# A nanobody at the helical face of TorD

The target is the molecular chaperone TorD from Gordonibacter: MVESAEYRCELEQKKSAYALLSSLFLTLPDEELVGSLQALAATPASGDVGMHEIERYARERQGQPVEETLAELARDRVHLMRGVNKNELRPPYESLYVSSPAQGTLGSLNRFYAESGCRMSDDVKDSPDQIGVEFAFMEHLLSEELAALDEGDADRAEEAARTRERFLSQHLGRWAYEYAKEMKAAAQTGFYRGIAVMIMEAA

The starting binder is a nanobody: QVQLVESGGGLVQAGDSLRLSCAASGRTEGIFLMGWFRQAPGKERERVASILLYNGGTDYADSVKGRFTISRDNAKRTLYLQMNTLKPEDTAVYYCAAIDLPKGIYWGQGTQVTVSS

Computed backbone of the complex, before any changes:
């Protein structure tokens, strides 16, 4: 495998995307998130479609009480990710989007995580097939590949890349785009619409 | 906790070039956007340029387009601002900024750029 500067840059970009997405799906919105949006509203926007939605959302809520924006994000998150009421979007669990039996899907995911030395922290209560957990695994594999490249360990870098490609073909890539399309259509805020676009571009 | 340290400022003449650097350290994994701002005496801080870490997308203030280039060396965790064809109007303290969506915005200490006629 040729390790060009362009290839390394792409890995760093993917790692950053999956780290952000993992965090947003594995944690509830809080006042710190709203503060970050306020800071984002004060910085230059990029040409990226997903970021424009998020930045616009943040600017439109300038001057609004933090609690009100937080409540809006929390309601939209429940709408998109809880999956209890009939008017809520099918929640982001792989087993709900693929035709394979759920037990087989979860078993395969757990084997991927175990083989890569990944352990769920004691604080994580989410199922192995929740999209945020799958994003975190992608970030882990990208970190391993980058570390191997930094050490000049081409065999380890190639193994991490192959595992990442297998994980995409067997798991994340089978369903994340479909969820993101549905999420974009169902989202009530420009924040979660922008996040949906980011998933579609990452998948 | 993220620390940002700017360097590369100085006194130059109109038409000269300078390259600013911003070294990032600490827990940088959550940062998704970095940028440069500047503040001239008696004026409000204004954006200059930004870069999205997850796709490399860049944006520039109109006043610097075509003259300034933002870039990042991911291996060194360093953000750059190449400033060409400098004008007296570019005189300011230049600040590096980084946004971590859950944690807010981090600022560097600033580096002075002075462009004489």
């Amino acid at each position: 495998m040729v390790e060009s500067a362009e290839y390394r840059c792409e890995l760093e970009q993917k790692k950053s995307a999956y780290a952000l997405l993992s965090s947003l799906f594995l944690t509830l919105p809080d006042e710190e998130l709203v503060g970050s949006l306020q800071a984002l509203a004060a910085t230059p926007a990029s040409g990226d479609v997903g970021m424009h939605e998020i930045e616009r959302y943040a600017r439109e809520r300038q001057g609004q009480p933090v609690e009100e924006t937080l409540a809006e994000l929390a309601r939209d998150r429940v709408h998109l990710m809880r999956g209890v009421n009939k008017n809520e979007l099918r929640p982001p669990y792989e087993s709900l989007y693929v035709s394979s039996p759920a037990q087989g899907t979860l078993g395969s995911l757990n084997r991927f995580y175990a083989e890569s030395g990944c352990r769920m922290s004691d604080d994580v209560k989410d199922s192995p097939d929740q999209i945020g957990v799958e994003f975190a695994f992608m970030e882990h594999l990208l970190s391993e590949e980058l570390a191997a490249l930094d050490e000049g360990d081409a065999d380890r870098a190639e193994e991490a890349a192959r595992t990442r490609e297998r994980f995409l073909s067997q798991h994340l890539g089978r369903w994340a785009y479909e969820y993101a399309k549905e999420m974009k259509a169902a989202a009530q805020t420009g924040f979660y619409r922008g996040i949906a676009v980011m998933i579609m571009e990452a998948a | 906790q993220v620390q940002l340290v700017e360097s590369g400022g100085g006194l130059v003449q109109a038409g000269d070039s300078l390259r600013l650097s911003c070294a990032a350290s600490g827990r940088t994994e959550g940062i998704f956007l970095m940028g440069w701002f500047r503040q001239a005496p008696g004026k409000e801080r204004e954006r200059v340029a930004s870069i999205l870490l997850y796709n490399g997308g860049t944006d520039y203030a109109d006043s610097v387009k075509g003259r300034f280039t933002i870039s990042r060396d991911n291996a060194k965790r360093t953000l750059y601002l190449q400033m060409n064809t400098l004008k007296p109007e570019d005189t300011a303290v230049y600040y590096c900024a980084a946004i971590d969506l859950p944690k807010g915005i981090y600022w560097g200490q600033g580096t002075q750029v002075t462009v004489s006629s």

## The site

The site consists of several target helices and the loop from T43 to D48. Binder CDR3 lies along target L33 to A39, with backbone hydrogen bonds to S36, while CDR2 meets target S16, A17, D48, M51 and M198. Numbering runs sequentially along each chain rather than following an antibody scheme.

Nothing here has been assayed: structures and effects on binding are all computed. Each variant changes the template, the best binder so far, and is compared with it.

## CDR2 and CDR3

Against the template, L52Y/L101R ties on predicted affinity. In CDR2, Y52 extends from target M51 to L40 and the loop, and hydrogen-bonds to target E55. In CDR3, R101 gives up packing against target L20, L37 and F191 for hydrogen bonds to S23 and T27 and a salt bridge to D30. Gains and losses may cancel, and neither change is kept.

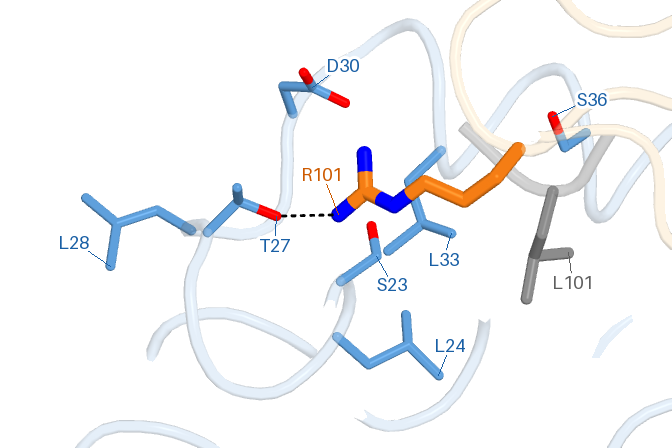
L101R near target S23, T27, D30 and L33, with the old side chain gray, the new one orange and target residues blue. Throughout, dashed lines are the polar contacts of just the one model drawn; the text goes by what most predictions agree on, which may be fewer bonds.

L53Y also looks like a wash in the model. Leucine and tyrosine at this CDR2 position both only graze target Q13 and S16, so the ring apparently finds little to do. The template stands.

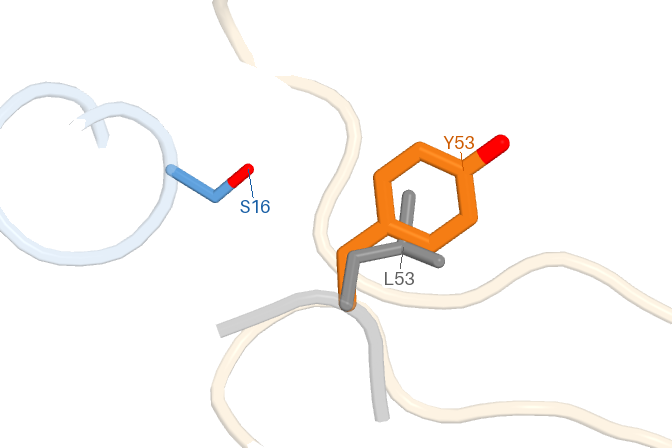
L53Y beside target S16.

With D100N/K103L, the binder is predicted to bind worse. In the template's CDR3, D100 hydrogen-bonds to target S36 through the backbone, and K103 brushes target E32 and S36. The variant has no reliable docked structure, so the cost cannot be assigned to either lost charge. Both changes are dropped.

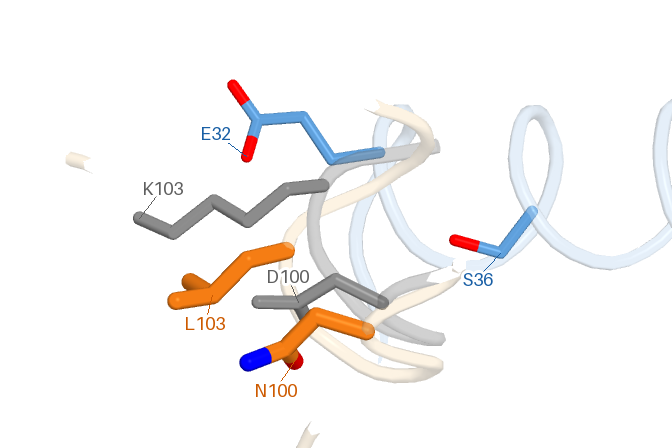
D100N/K103L near target E32 and S36.

I99V is expected to bind less strongly than the template and is discarded. I99 of CDR3 rests against target A39, and valine, a carbon shorter, may fit less snugly. The model cannot place this variant with confidence, so that explanation is tentative.

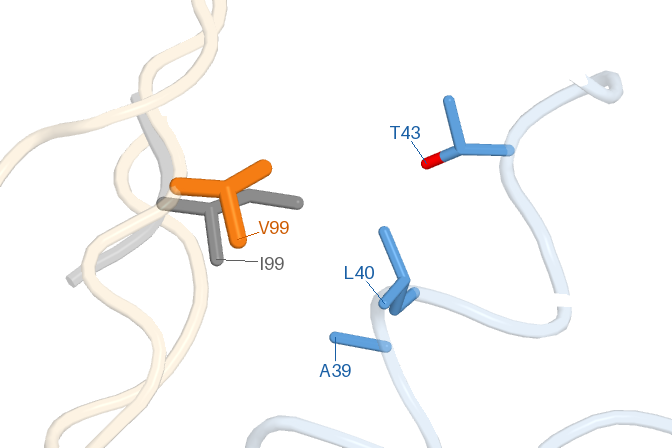
I99V near target A39, L40 and T43.

Modelled with the target, P102F is a far stronger binder. The CDR3 proline only skims the surface, whereas phenylalanine lies against target S23, L24, T27 and L33. Binder L101 loses some packing, and binder Y54 gains target L20. Covering the target's leucines with an aromatic ring probably drives the gain. This variant becomes the template.

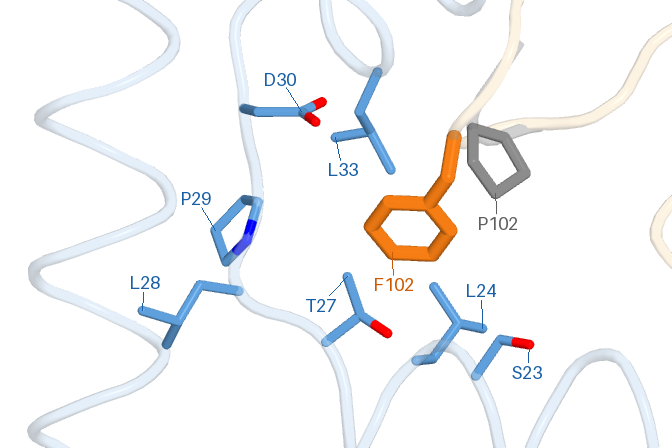
P102F among target S23, L24, T27 and L33.

## The surface around target L20

Against this template, G30T/L53P/G57K wins on predicted affinity. Neither glycine has a steady contact, but T30 in CDR1 now packs against target L20, and K57 in CDR2 forms a salt bridge with target D48. P53 remains as peripheral as the leucine. The comparison cannot divide the credit, and all three changes carry forward.

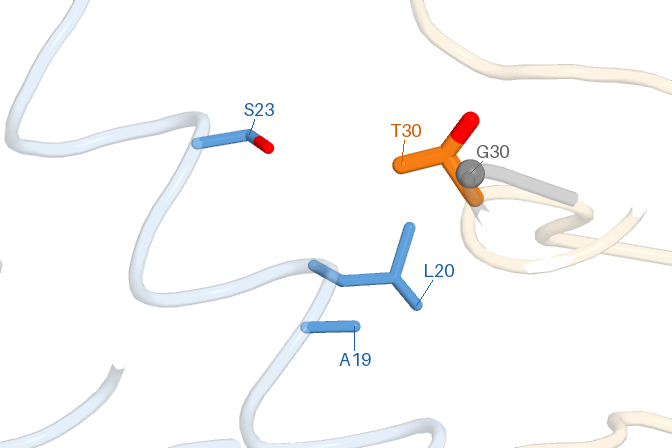
G30T beside target A19, L20 and S23.

I31F/L33V, both in CDR1, looks like an improvement in the model and becomes the template. F31 only brushes target L20, where isoleucine has no steady contact. Binder V33 skims target L40, as the leucine does, and also M51. The benefit may be indirect: binder F32 trades target L40 for M198, while binder R47 and L52 gain contacts with the target loop.

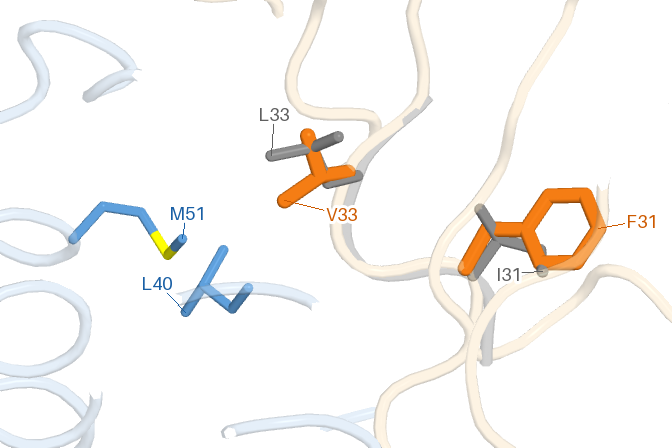
I31F/L33V near target L40 and M51.

With F102V, predicted binding is far worse. Valine merely grazes target S23 and L33 and no longer reaches L24. As with proline, a compact side chain seems unable to cover this patch, even though it is nonpolar. F102 stays.

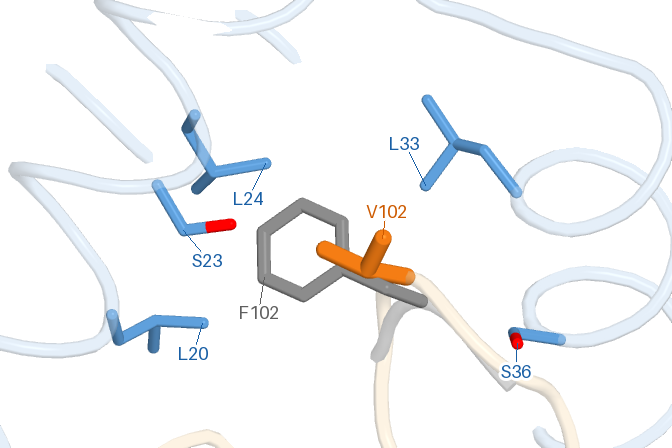
F102V near target S23, L24 and L33.

The reversion T30G is expected to bind less strongly than the template. Glycine loses threonine's packing against target L20, and binder F102 slips off target L33. This suggests that T30, which is retained, contributes to the earlier three-change gain.

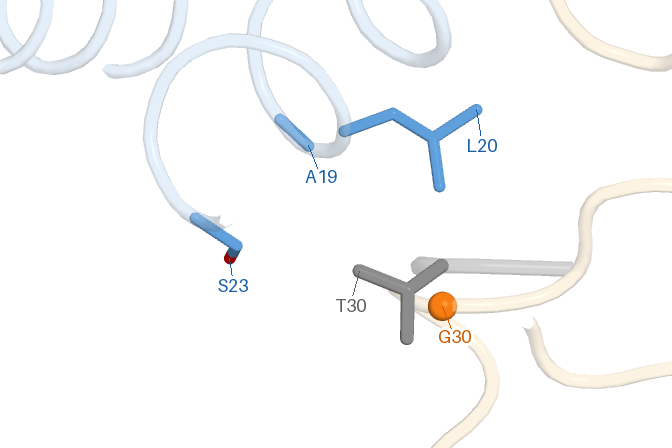
T30G beside target A19, L20 and S23.

Modelled in the complex, S50N/Y54A is a weaker binder. In CDR2, Y54 spans target S16, A17, L20, M51 and M198 and hydrogen-bonds to D48, whereas alanine keeps only A17. N50 loses serine's faint contact with target S46. The missing ring is the likelier cause, though this pair cannot establish it. Neither change is kept.

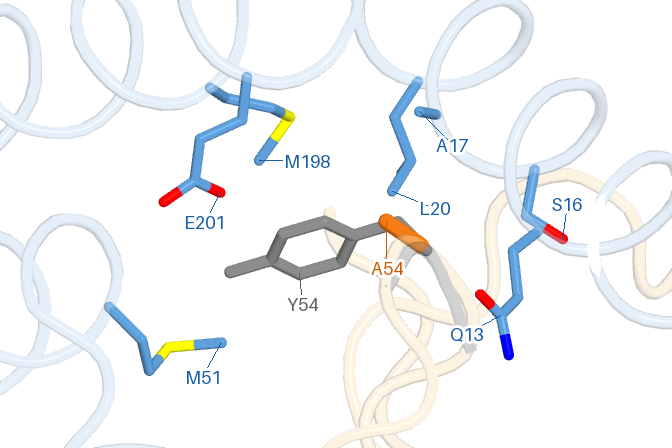
Y54A near target A17, L20, M51 and M198.

Y54Q alone also loses on predicted affinity. Glutamine still reaches target S16, A17 and L20, but misses both methionines and the hydrogen bond to D48. Tyrosine probably suits this spot because it offers a broad ring to the flexible, nonpolar methionines and a hydroxyl to the carboxylate. Y54 stays.

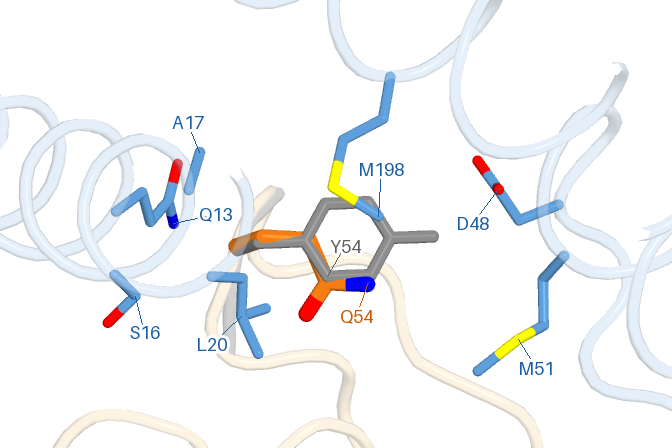
Y54Q near target S16, L20, D48, M51 and M198.

T30N/F32L/K57S looks like a wash in the model and is not adopted. N30 exchanges packing on target L20 for a hydrogen bond to S23. In CDR1, F32 touches target L20, M51, I54 and M198, while leucine keeps only M51. S57 still meets target D48 but lacks a charge. New hydrogen bonds, including one from binder R47 to the backbone of target P44, may offset the lost packing.

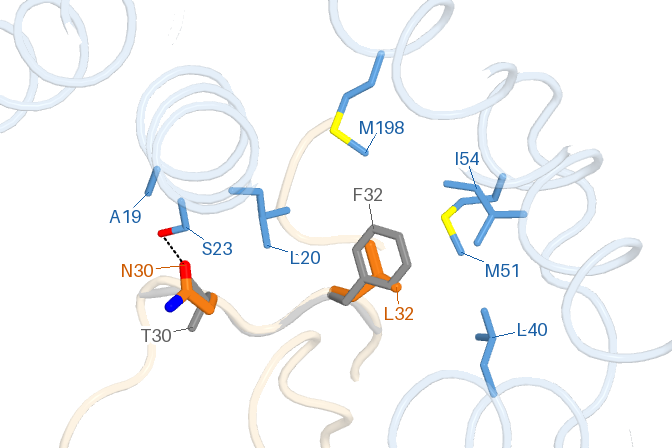
T30N/F32L near target L20, S23, M51, I54 and M198.

## Along the target helices

With P53I/G56N/F102G, the binder is predicted to bind far worse, and the template stands. In CDR2, I53 stays peripheral, and N56 packs against target Q13, which glycine only brushes. G102 gives up the ring's packing on target S23, L24 and L33. The F102V result makes this loss the leading suspect, although the changes are not separated here.

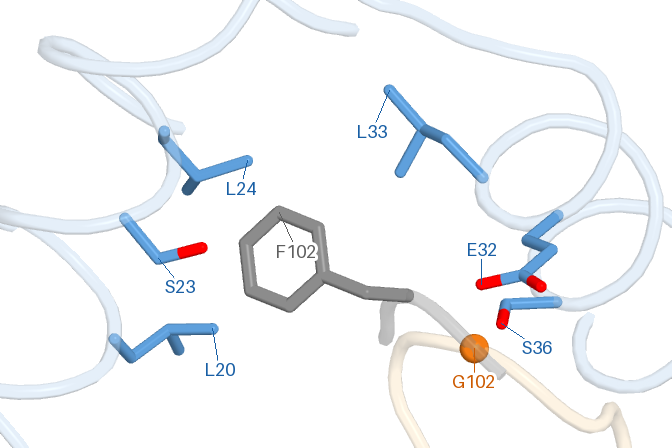
F102G near target S23, L24 and L33.

D100E is expected to bind less strongly than the template, so D100 stays. Both the charge and the backbone hydrogen bond to target S36 survive, leaving the result unexplained by this residue's contacts. The longer side chain may shift the pose, since binder T30, R47 and L52 lose contacts elsewhere.

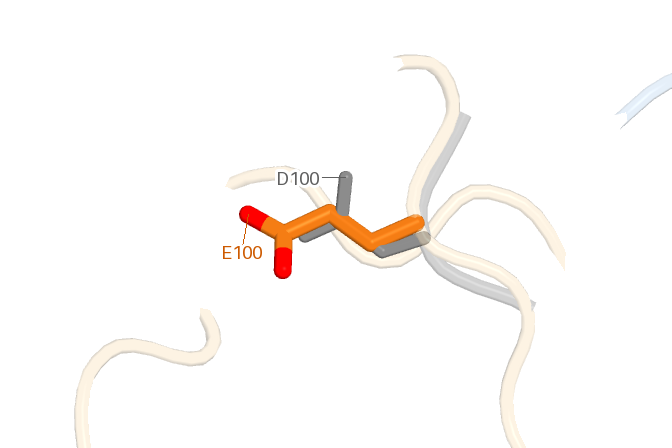
D100E, with no target residue close enough to be drawn.

Modelled with the target, G56D/I99Y is a far weaker binder and is set aside. D56 packs against target Q13 more closely than glycine. Y99 keeps isoleucine's contacts with target A39 and L40 but trades S36 for T43, while binder T30 and Y54 both lose target L20. The bulky ring may displace the binder, though the new acid, or the loss of glycine's flexibility, could also be responsible.

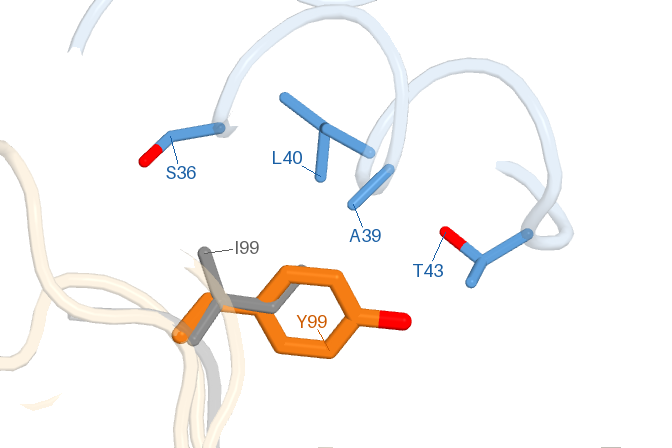
I99Y near target S36, A39, L40 and T43.

Against the template, P53S/N55Y loses heavily on predicted affinity and is not kept. In the template's CDR2, P53 skims target Q13 and S16, and N55 hydrogen-bonds to target D48. Tyrosine could disrupt that bond, or serine could loosen the loop, but no dependable structure emerges to distinguish these possibilities.

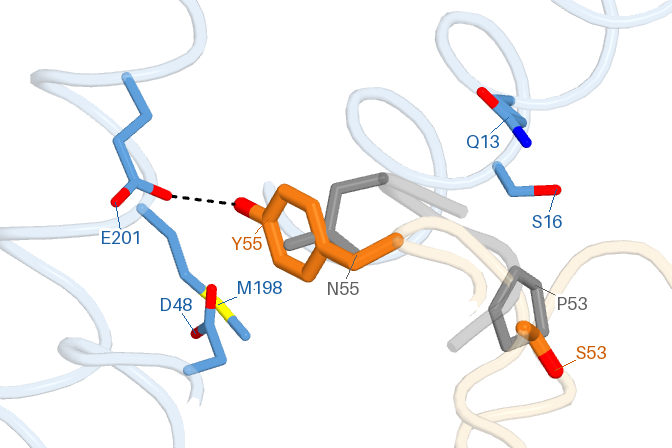
P53S/N55Y near target Q13, S16 and D48.

## The whole interface

The best design carries G30T/I31F/L33V/L53P/G57K/P102F. Its interface is modelled with confidence, and it is predicted to bind far better than the starting nanobody.

Its sequence is: QVQLVESGGGLVQAGDSLRLSCAASGRTETFFVMGWFRQAPGKERERVASILPYNGKTDYADSVKGRFTISRDNAKRTLYLQMNTLKPEDTAVYYCAAIDLFKGIYWGQGTQVTVSS

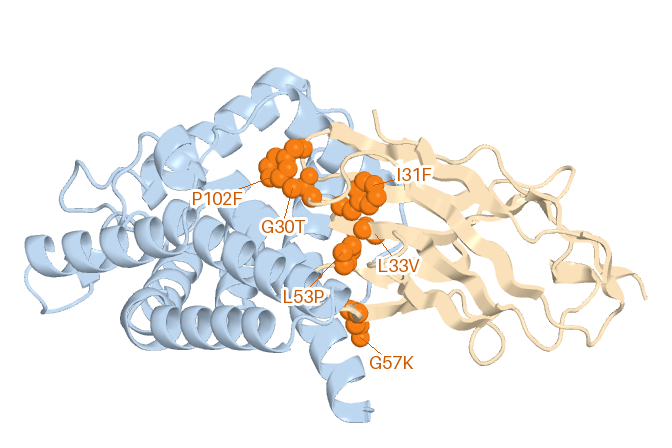
The final complex, with the target pale blue, the binder pale orange and side chains that differ from the start as orange spheres.

The predictions favor aromatic side chains at two binder positions: phenylalanine at 102, covering target L24 and L33, and tyrosine at 54, bridging target L20, M51 and M198 while hydrogen-bonding to D48. Smaller replacements fare worse at both. Binder T30, F32 and L101 add packing around target L20, although variants that replace F32 or L101 alongside other changes can tie.

Around this core, the predictions favor keeping isoleucine at binder 99, against target A39 and L40, and aspartate at 100, in the stretch whose backbone bonds to target S36. Binder N55 and K57 offer target D48 a hydrogen-bond donor and a positive charge, but neither is tested alone.

The changes to avoid are shrinking binder 54 or 102, stripping 30 to glycine, and assuming that conservative swaps at 99 or 100 are harmless. Added bulk appears useful where it reaches nonpolar target surface, as at 102, and brings no predicted gain at the peripheral position 53.